Substitutions in a minibinder against a DUF488 protein

Our target is a DUF488 domain-containing protein from Methanoregulaceae. Its site combines loops bearing prolines and aromatic rings with a neighbouring helical surface, and includes several charged side chains.

Here is the target sequence: MLFTSSFTKSAKHPGAVSIARFPPDWYTGRCYFPLAPKPAMLQIGDWAGYRRRYREEILAPLDPDAVLRELGVEGADHDVVLLCFEKNRSHCHRGLVAEWLEKKTGIRVPELDNGPGIQSTLWDQDCR

We start from this 85-residue minibinder: DNEERREAEALIDRLNKMSAEEILAALKRASERQRKIVLLLLVNRLLKTGNRSGYEEFKRYYEKNRDRFRGMEDIIEFLFDYFNQ

Folding the sequences together gives this model.
Amino acid sequence: MLFTSSFTKSAKHPGAVSIARFPPDWYTGRCYFPLAPKPAMLQIGDWAGYRRRYREEILAPLDPDAVLRELGVEGADHDVVLLCFEKNRSHCHRGLVAEWLEKKTGIRVPELDNGPGIQSTLWDQDCR
Amino acid sequence: DNEERREAEALIDRLNKMSAEEILAALKRASERQRKIVLLLLVNRLLKTGNRSGYEEFKRYYEKNRDRFRGMEDIIEFLFDYFNQ
Repeated sequence: MLFTSSFTKSAKHPGAVSIARFPPDWYTGRCYFPLAPKPAMLQIGDWAGYRRRYREEILAPLDPDAVLRELGVEGADHDVVLLCFEKNRSHCHRGLVAEWLEKKTGIRVPELDNGPGIQSTLWDQDCR
Repeated sequence: DNEERREAEALIDRLNKMSAEEILAALKRASERQRKIVLLLLVNRLLKTGNRSGYEEFKRYYEKNRDRFRGMEDIIEFLFDYFNQ
């Protein structure tokens, strides 16, 4: 299975894969930099501009089936869990990856550990 | 596009040569556009060394300047959780 999560919740998960440009220094797990935002994208101050640039420059050139193979989703002993910093994926590139993979391949990419506290908070629904 | 990329990469290269104290000074001077990159590198430098005095200085700055960090609250909360256990 493939999931999204945050470093806070899942940095020690055996299937963790960072897609951040700058993972926390203590993080020793896998990194998958083809899905990390480019440094210039970190300077974009609006979500709509960021989303457009991330889709155009990161996602559009990638083959989603190749990404799934490179992540090791098929035949993995553990679930694969894509990590960023943000608590809520609605304004994070991990949410854009999840949407893209679901649309292109039909797999589900749920947020891991969407516990009752997160799911029950209405403001998490408005993309923060 | 190429200018923005070169700008961001040059900023990162400069920050990578700095101490935590120098990066914090750069954060205080950073434009709105640069602030997130500078913050991310400061956070990593503080985490790498467990630099509590640098963390406390950043915390004091942040508390007086919260408006400068809109949209970056999750990064800052991550840092606070690390140092406050």

At the outset, binder helix 1 lies against target F22, P39 and A40 and forms a salt bridge with R53. Helix 3 runs from target L42 and Q43 to the loop spanning F22 to W26, while helix 5 meets that loop and the target's F85, E86 and K87. Every structure and binding effect here is computed, not measured. We compare each mutant with the best design so far, which we call the reference.

Mutant 1. Introduced into the starting design, A8N+I37F produces a large loss in predicted binding. Binder A8 normally sits against target P39 and A40, and binder I37 against L42 and Q43, but the mutant cannot be placed reliably on the target. Both side chains grow, so crowding is plausible, though we cannot say which is responsible. We keep the starting design.

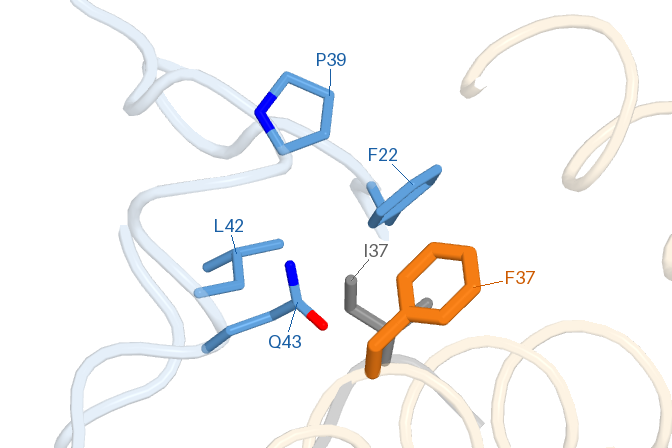
I37F, laid onto the earlier design's pose, with the old side chain gray, the new one orange and target F22, P39, L42 and Q43 blue. Throughout, dashed lines are the polar contacts of just the one model drawn; the text counts only contacts that most of the models share.

Mutant 2. Once R5E is made, the modelled interaction is strengthened. The arginine only grazes target A40, whereas the glutamate settles against it, although binder L40 loses contact with target F85. Target K38 is nearby, so removing a positive charge may also relieve repulsion. This mutant becomes the reference.

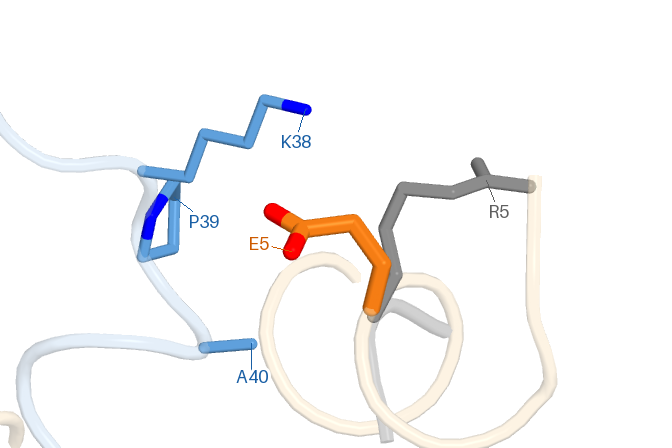
R5E beside target K38, P39 and A40.

Mutant 3. D13A+L40H in the binder is expected to lower affinity. Position 13 has no lasting contact with the target in either form. The histidine keeps leucine's contact with target F22 and adds F85, but a polar ring may be a poorer partner for these hydrophobic phenylalanines. This pair alone cannot settle the cause, and we keep neither substitution.

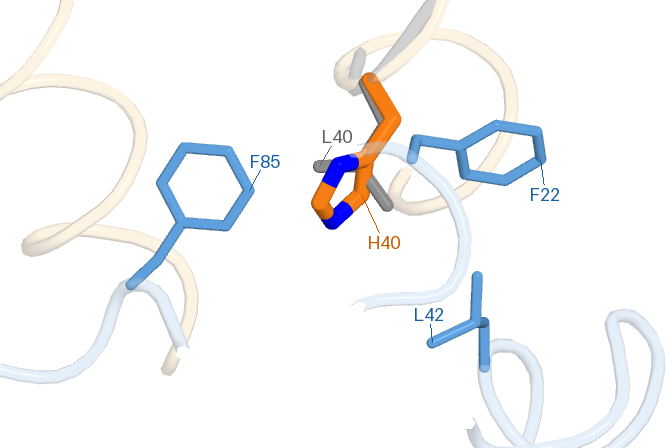
L40H with target F22, L42 and F85.

Mutant 4. Introduced into the reference, E4D+E5Q produces essentially no net change in computed binding. The shorter aspartate gives up contact with target A40 but retains the salt bridge to R53, and glutamine rests on A40 as glutamate does. These conservative exchanges seem to be tolerated together, and the reference stands.

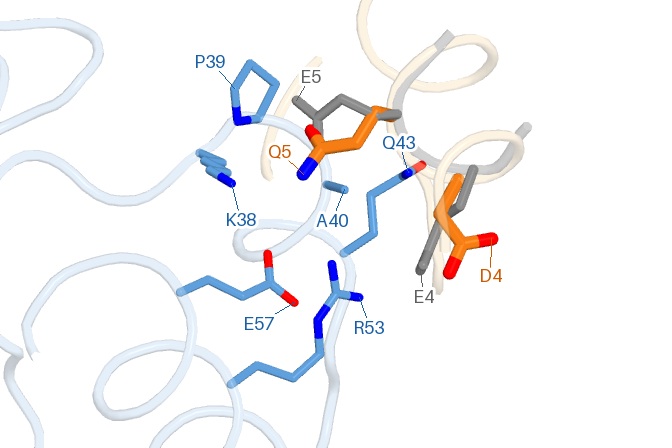
E4D+E5Q near target K38, P39, A40, Q43, R53 and E57.

Mutant 5. Once I75R is made, the predicted interaction is undermined. The arginine leans on target F85, which the isoleucine hardly reaches. Over on helix 3, however, binder N44 loses its packing with target P24 and D25 and its hydrogen bond to the D25 backbone. The local gain may come at the cost of the neighbouring helix's fit, and we retain I75.

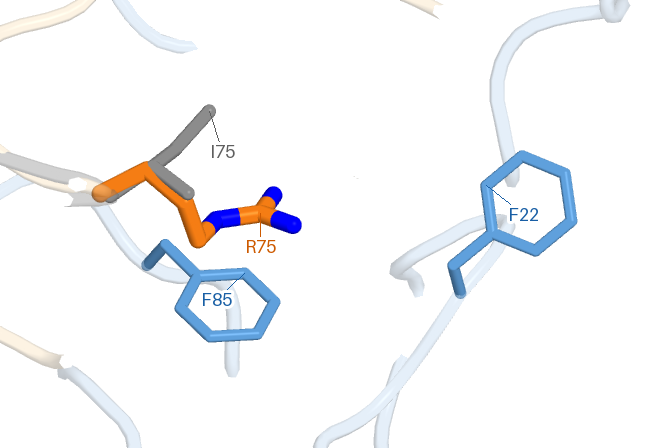
I75R alongside target F22 and F85.

Mutant 6. E5L in the binder is expected to reduce affinity. The leucine lies against target P39 instead of A40, and binder A8 also loses touch with A40. A branched hydrophobic side chain perhaps seats helix 1 less well than a flexible polar one. Glutamate stays.

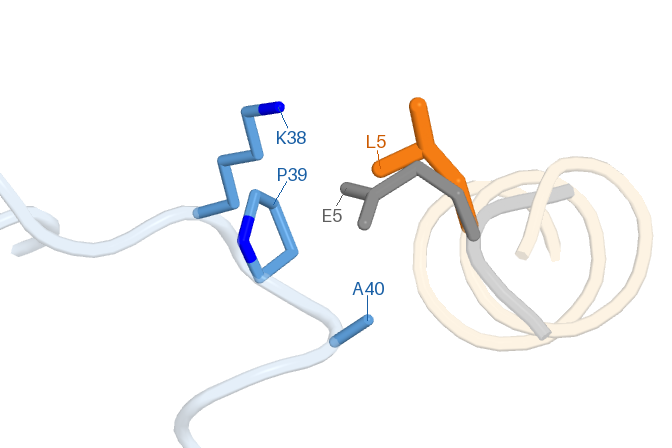
E5L next to target K38, P39 and A40.

Mutant 7. Introduced into the reference, K36P+L47F produces a large loss in modelled binding. Binder K36 skims target L42 and E86, and the proline skims only L42. At 47, phenylalanine keeps target W26 but loses P24. New contacts, a hydrogen bond from binder R33 to target Q43 and packing of binder F78 with target F7, do not compensate. Proline lacks the backbone hydrogen-bond donor a helix uses and may distort helix 3, but either substitution could be costly. We drop both.

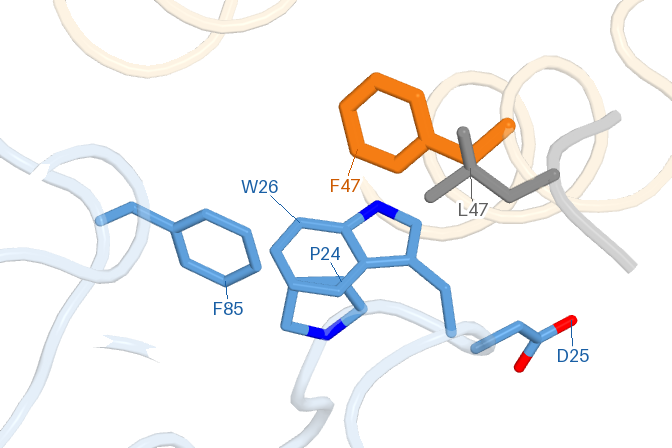
L47F with target P24, D25, W26 and F85.

Mutant 8. Once Y82D is made, the computed interaction is preserved much as in the reference. The aspartate still touches target W26 and adds a hydrogen bond to it. Meanwhile binder L40 regains target F85, and binder L47 loses P24. These changes may cancel, and the tyrosine ring appears dispensable. The reference is unchanged.

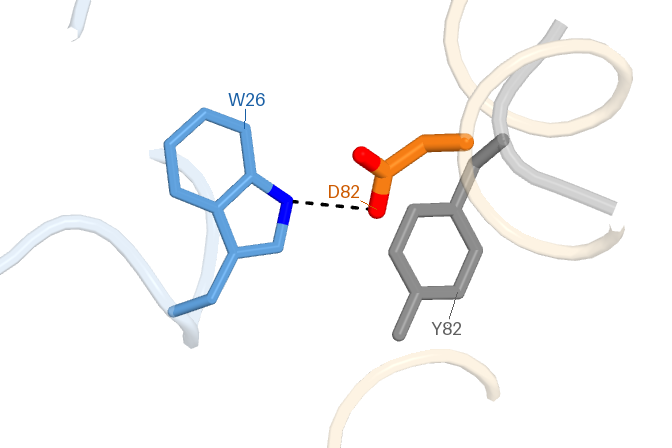
Y82D beside target W26.

Mutant 9. A8I in the binder is expected to lower affinity sharply. Alanine's methyl group fits against target P39 and A40, and with isoleucine no dependable binding arrangement emerges. We can infer that helix 1 comes too close here to accommodate a larger side chain easily, which would also fit mutant 1. We keep alanine.

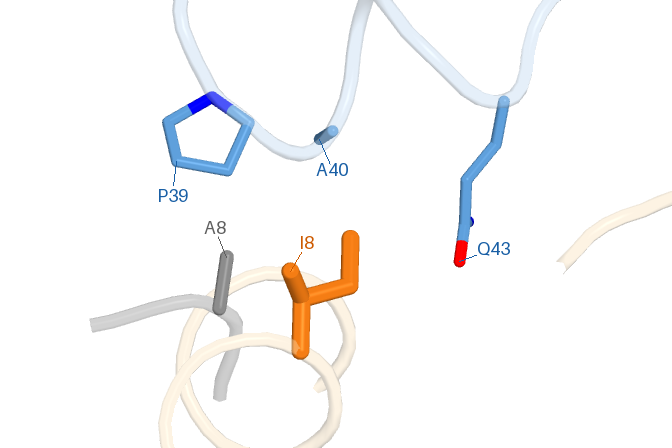
A8I near target P39, A40 and Q43.

Mutant 10. Introduced into the reference, L41F produces a loss in predicted binding. The new ring contacts target F22 as leucine does, but binder L40 loses F22 and binder L47 loses target P24. Aromatic rings can pair well, yet here the extra bulk seems to displace other contacts along helix 3. L41 remains.

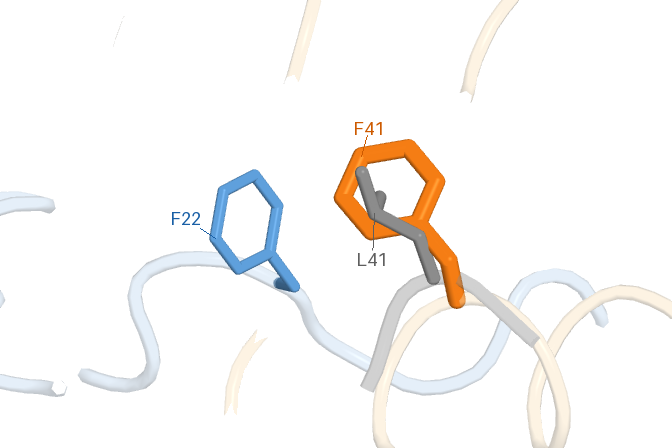
L41F next to target F22.

Mutant 11. Once L40H is made on its own, the modelled interaction is weakened. As in mutant 3, histidine touches target F22 and F85, where leucine touches only F22. We now see that the loss does not require D13A. Burying polar ring nitrogens among phenylalanines probably costs more than the added contact returns, and we retain leucine.

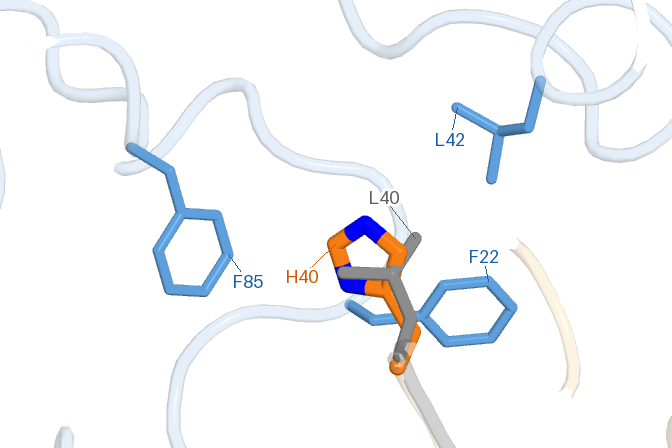
L40H among target F22, L42 and F85.

Mutant 12. L47V in the binder is expected to lower affinity greatly. Leucine spans target P24 and W26, while the valine mutant has no trustworthy placement on the target. Valine is also hydrophobic, but it is shorter and branches next to the backbone, so it may both fall short of the loop and suit the helix less well. L47 stays.

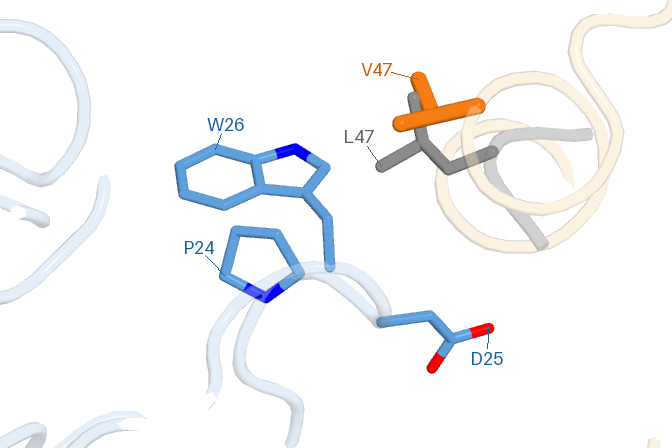
L47V alongside target P24, D25 and W26.

Mutant 13. Introduced into the reference, L40R produces a large loss in computed binding. The leucine rests against target F22, but with arginine the complex is too uncertain for us to assign contacts. Together with the histidine result, this suggests that the aromatic patch disfavors polarity, and a long charged side chain even more. We again keep L40.

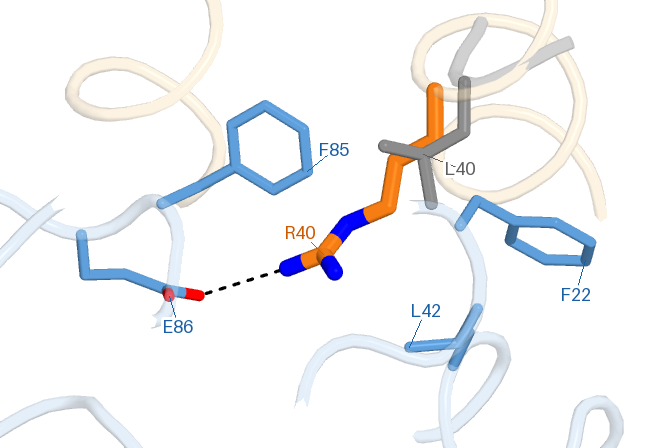
L40R with target F22, L42, F85 and E86.

Mutant 14. Once E5Q+K48G is made, the predicted interaction is undermined. Glutamine trades packing against target A40 for a hydrogen bond to its backbone. Glycine all but abandons lysine's contact with target D25, and binder N44 loses its P24 contact and its hydrogen bond to the D25 backbone. Since E5Q is tolerated in mutant 4, the flexible glycine is the likelier cause, though it is not tested alone. Neither is kept.

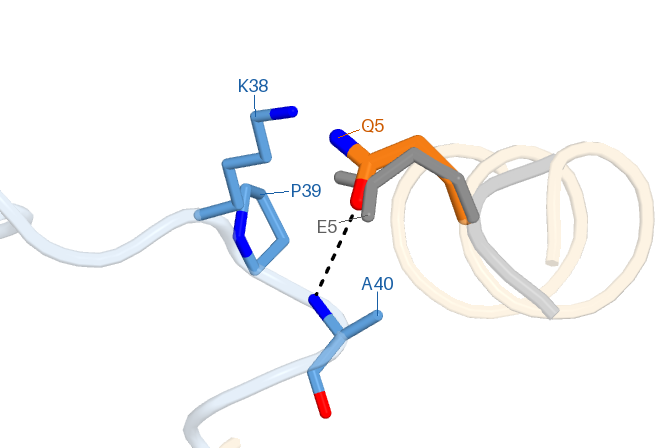
E5Q beside target K38, P39 and A40.

Mutant 15. F78I+Y82H in the binder is expected to raise affinity substantially. Isoleucine keeps phenylalanine's contacts with target P24, W26 and F85, while histidine largely withdraws from W26. Binder K36 gains a salt bridge to target E86, L40 regains target F85 and L47 reaches target D25, although binder E4 leaves A40. Smaller side chains on helix 5 may let helix 3 settle more closely, but we cannot credit either substitution separately. Both join R5E in the new reference.

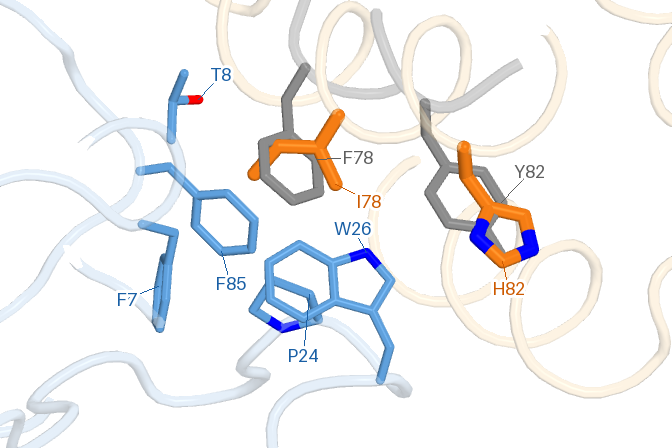
F78I+Y82H near target F7, T8, P24, W26 and F85.

Mutant 16. Introduced into this reference, K48Y produces a large loss in modelled binding. Both side chains lie against target D25, so the contacts do not explain the result. One possibility is that lysine's positive charge complements the aspartate even without a salt bridge, which would fit mutant 14 too. Lysine stays.

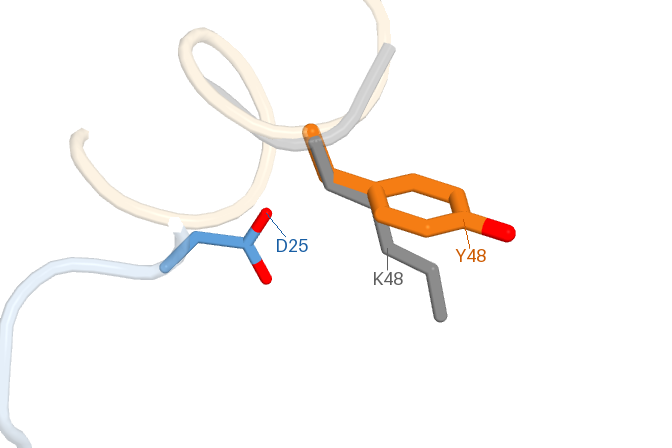
K48Y next to target D25.

Mutant 17. Once A8I is made in the current reference, the computed interaction is weakened. This time we can read the contacts: isoleucine keeps target P39 and A40 and adds Q43. Binder E5, however, loses both the packing and the hydrogen bond to the A40 backbone that it has in this reference. The larger side chain seems to prop helix 1 away, and we retain A8.

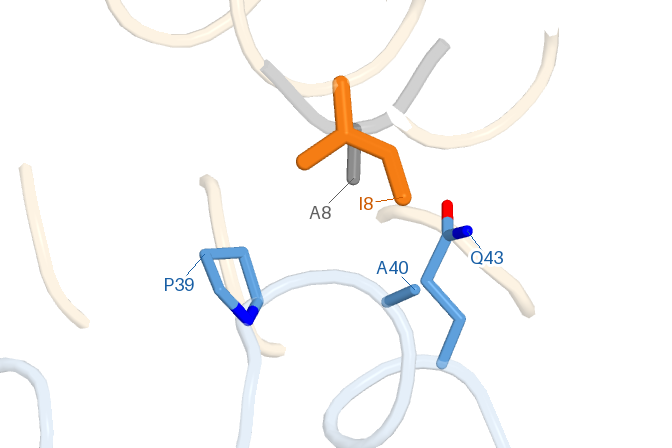
A8I with target P39, A40 and Q43.

Mutant 18. Y61F+I75R in the binder is expected to lower affinity. Position 61, on helix 4, makes no persistent target contact either way. Binder I75 now rests on target F85, and arginine preserves that contact while forming a salt bridge to E86. Binder K36 loses its own bridge to E86 and meets target L42 instead. The new bridge may simply displace the old one, although an effect of Y61F cannot be excluded. We keep neither.

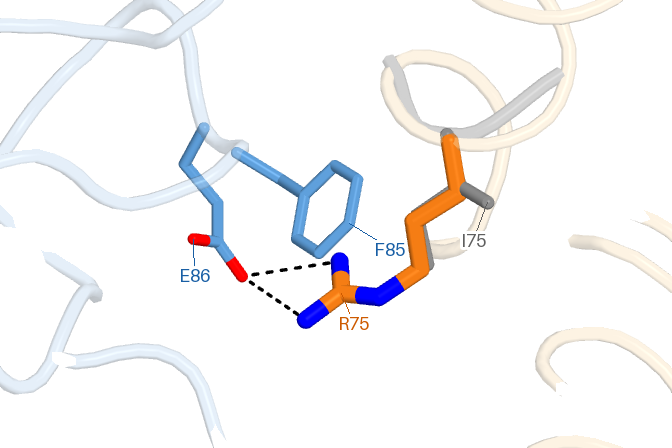
I75R beside target F85 and E86.

The best design overall is therefore mutant 15, which carries R5E+F78I+Y82H. It is predicted to bind far better than the starting design, and its interface is modelled with confidence.

Here is its sequence: DNEEEREAEALIDRLNKMSAEEILAALKRASERQRKIVLLLLVNRLLKTGNRSGYEEFKRYYEKNRDRFRGMEDIIEILFDHFNQ

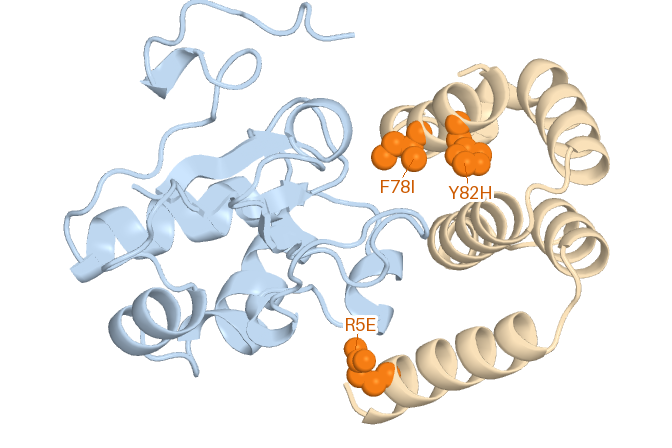
The whole final complex, with the target pale blue, the binder pale orange and the side chains of R5E+F78I+Y82H as orange spheres.

So what does this target want from a binder? The predictions favor a hydrophobic centre of closely fitted aliphatic side chains. Binder L40 and L41 cover target F22, L47 spans P24 and W26, and I75 and I78 join L40 against F85. Isoleucine at 78 is favored in combination with histidine at 82, where tyrosine is not required. On the helical part of the site, binder position 8 does best as a small alanine against target P39 and A40. Binder I12 and I37 add hydrophobic contact there, though neither is varied alone.

Around that centre, the predictions favor polar and complementary charged residues: binder E5 at target A40, an acid at position 4 for target R53, K36 for target E86 and K48 beside target D25. Binder N44 hydrogen-bonds to the backbone of target P23 and D25, and binder D74 and E77 engage target K87, although we have no test of alternatives at these positions.

In the binder, the predictions argue against extra bulk at 8 or 41, polar or positive residues at 40, arginine or leucine at 5, arginine at 75, valine at 47 and tyrosine at 48. Proline and glycine in helix 3 are also suspect, on the evidence of paired substitutions. Above all, they argue against gaining a new contact at the expense of those its neighbours already make.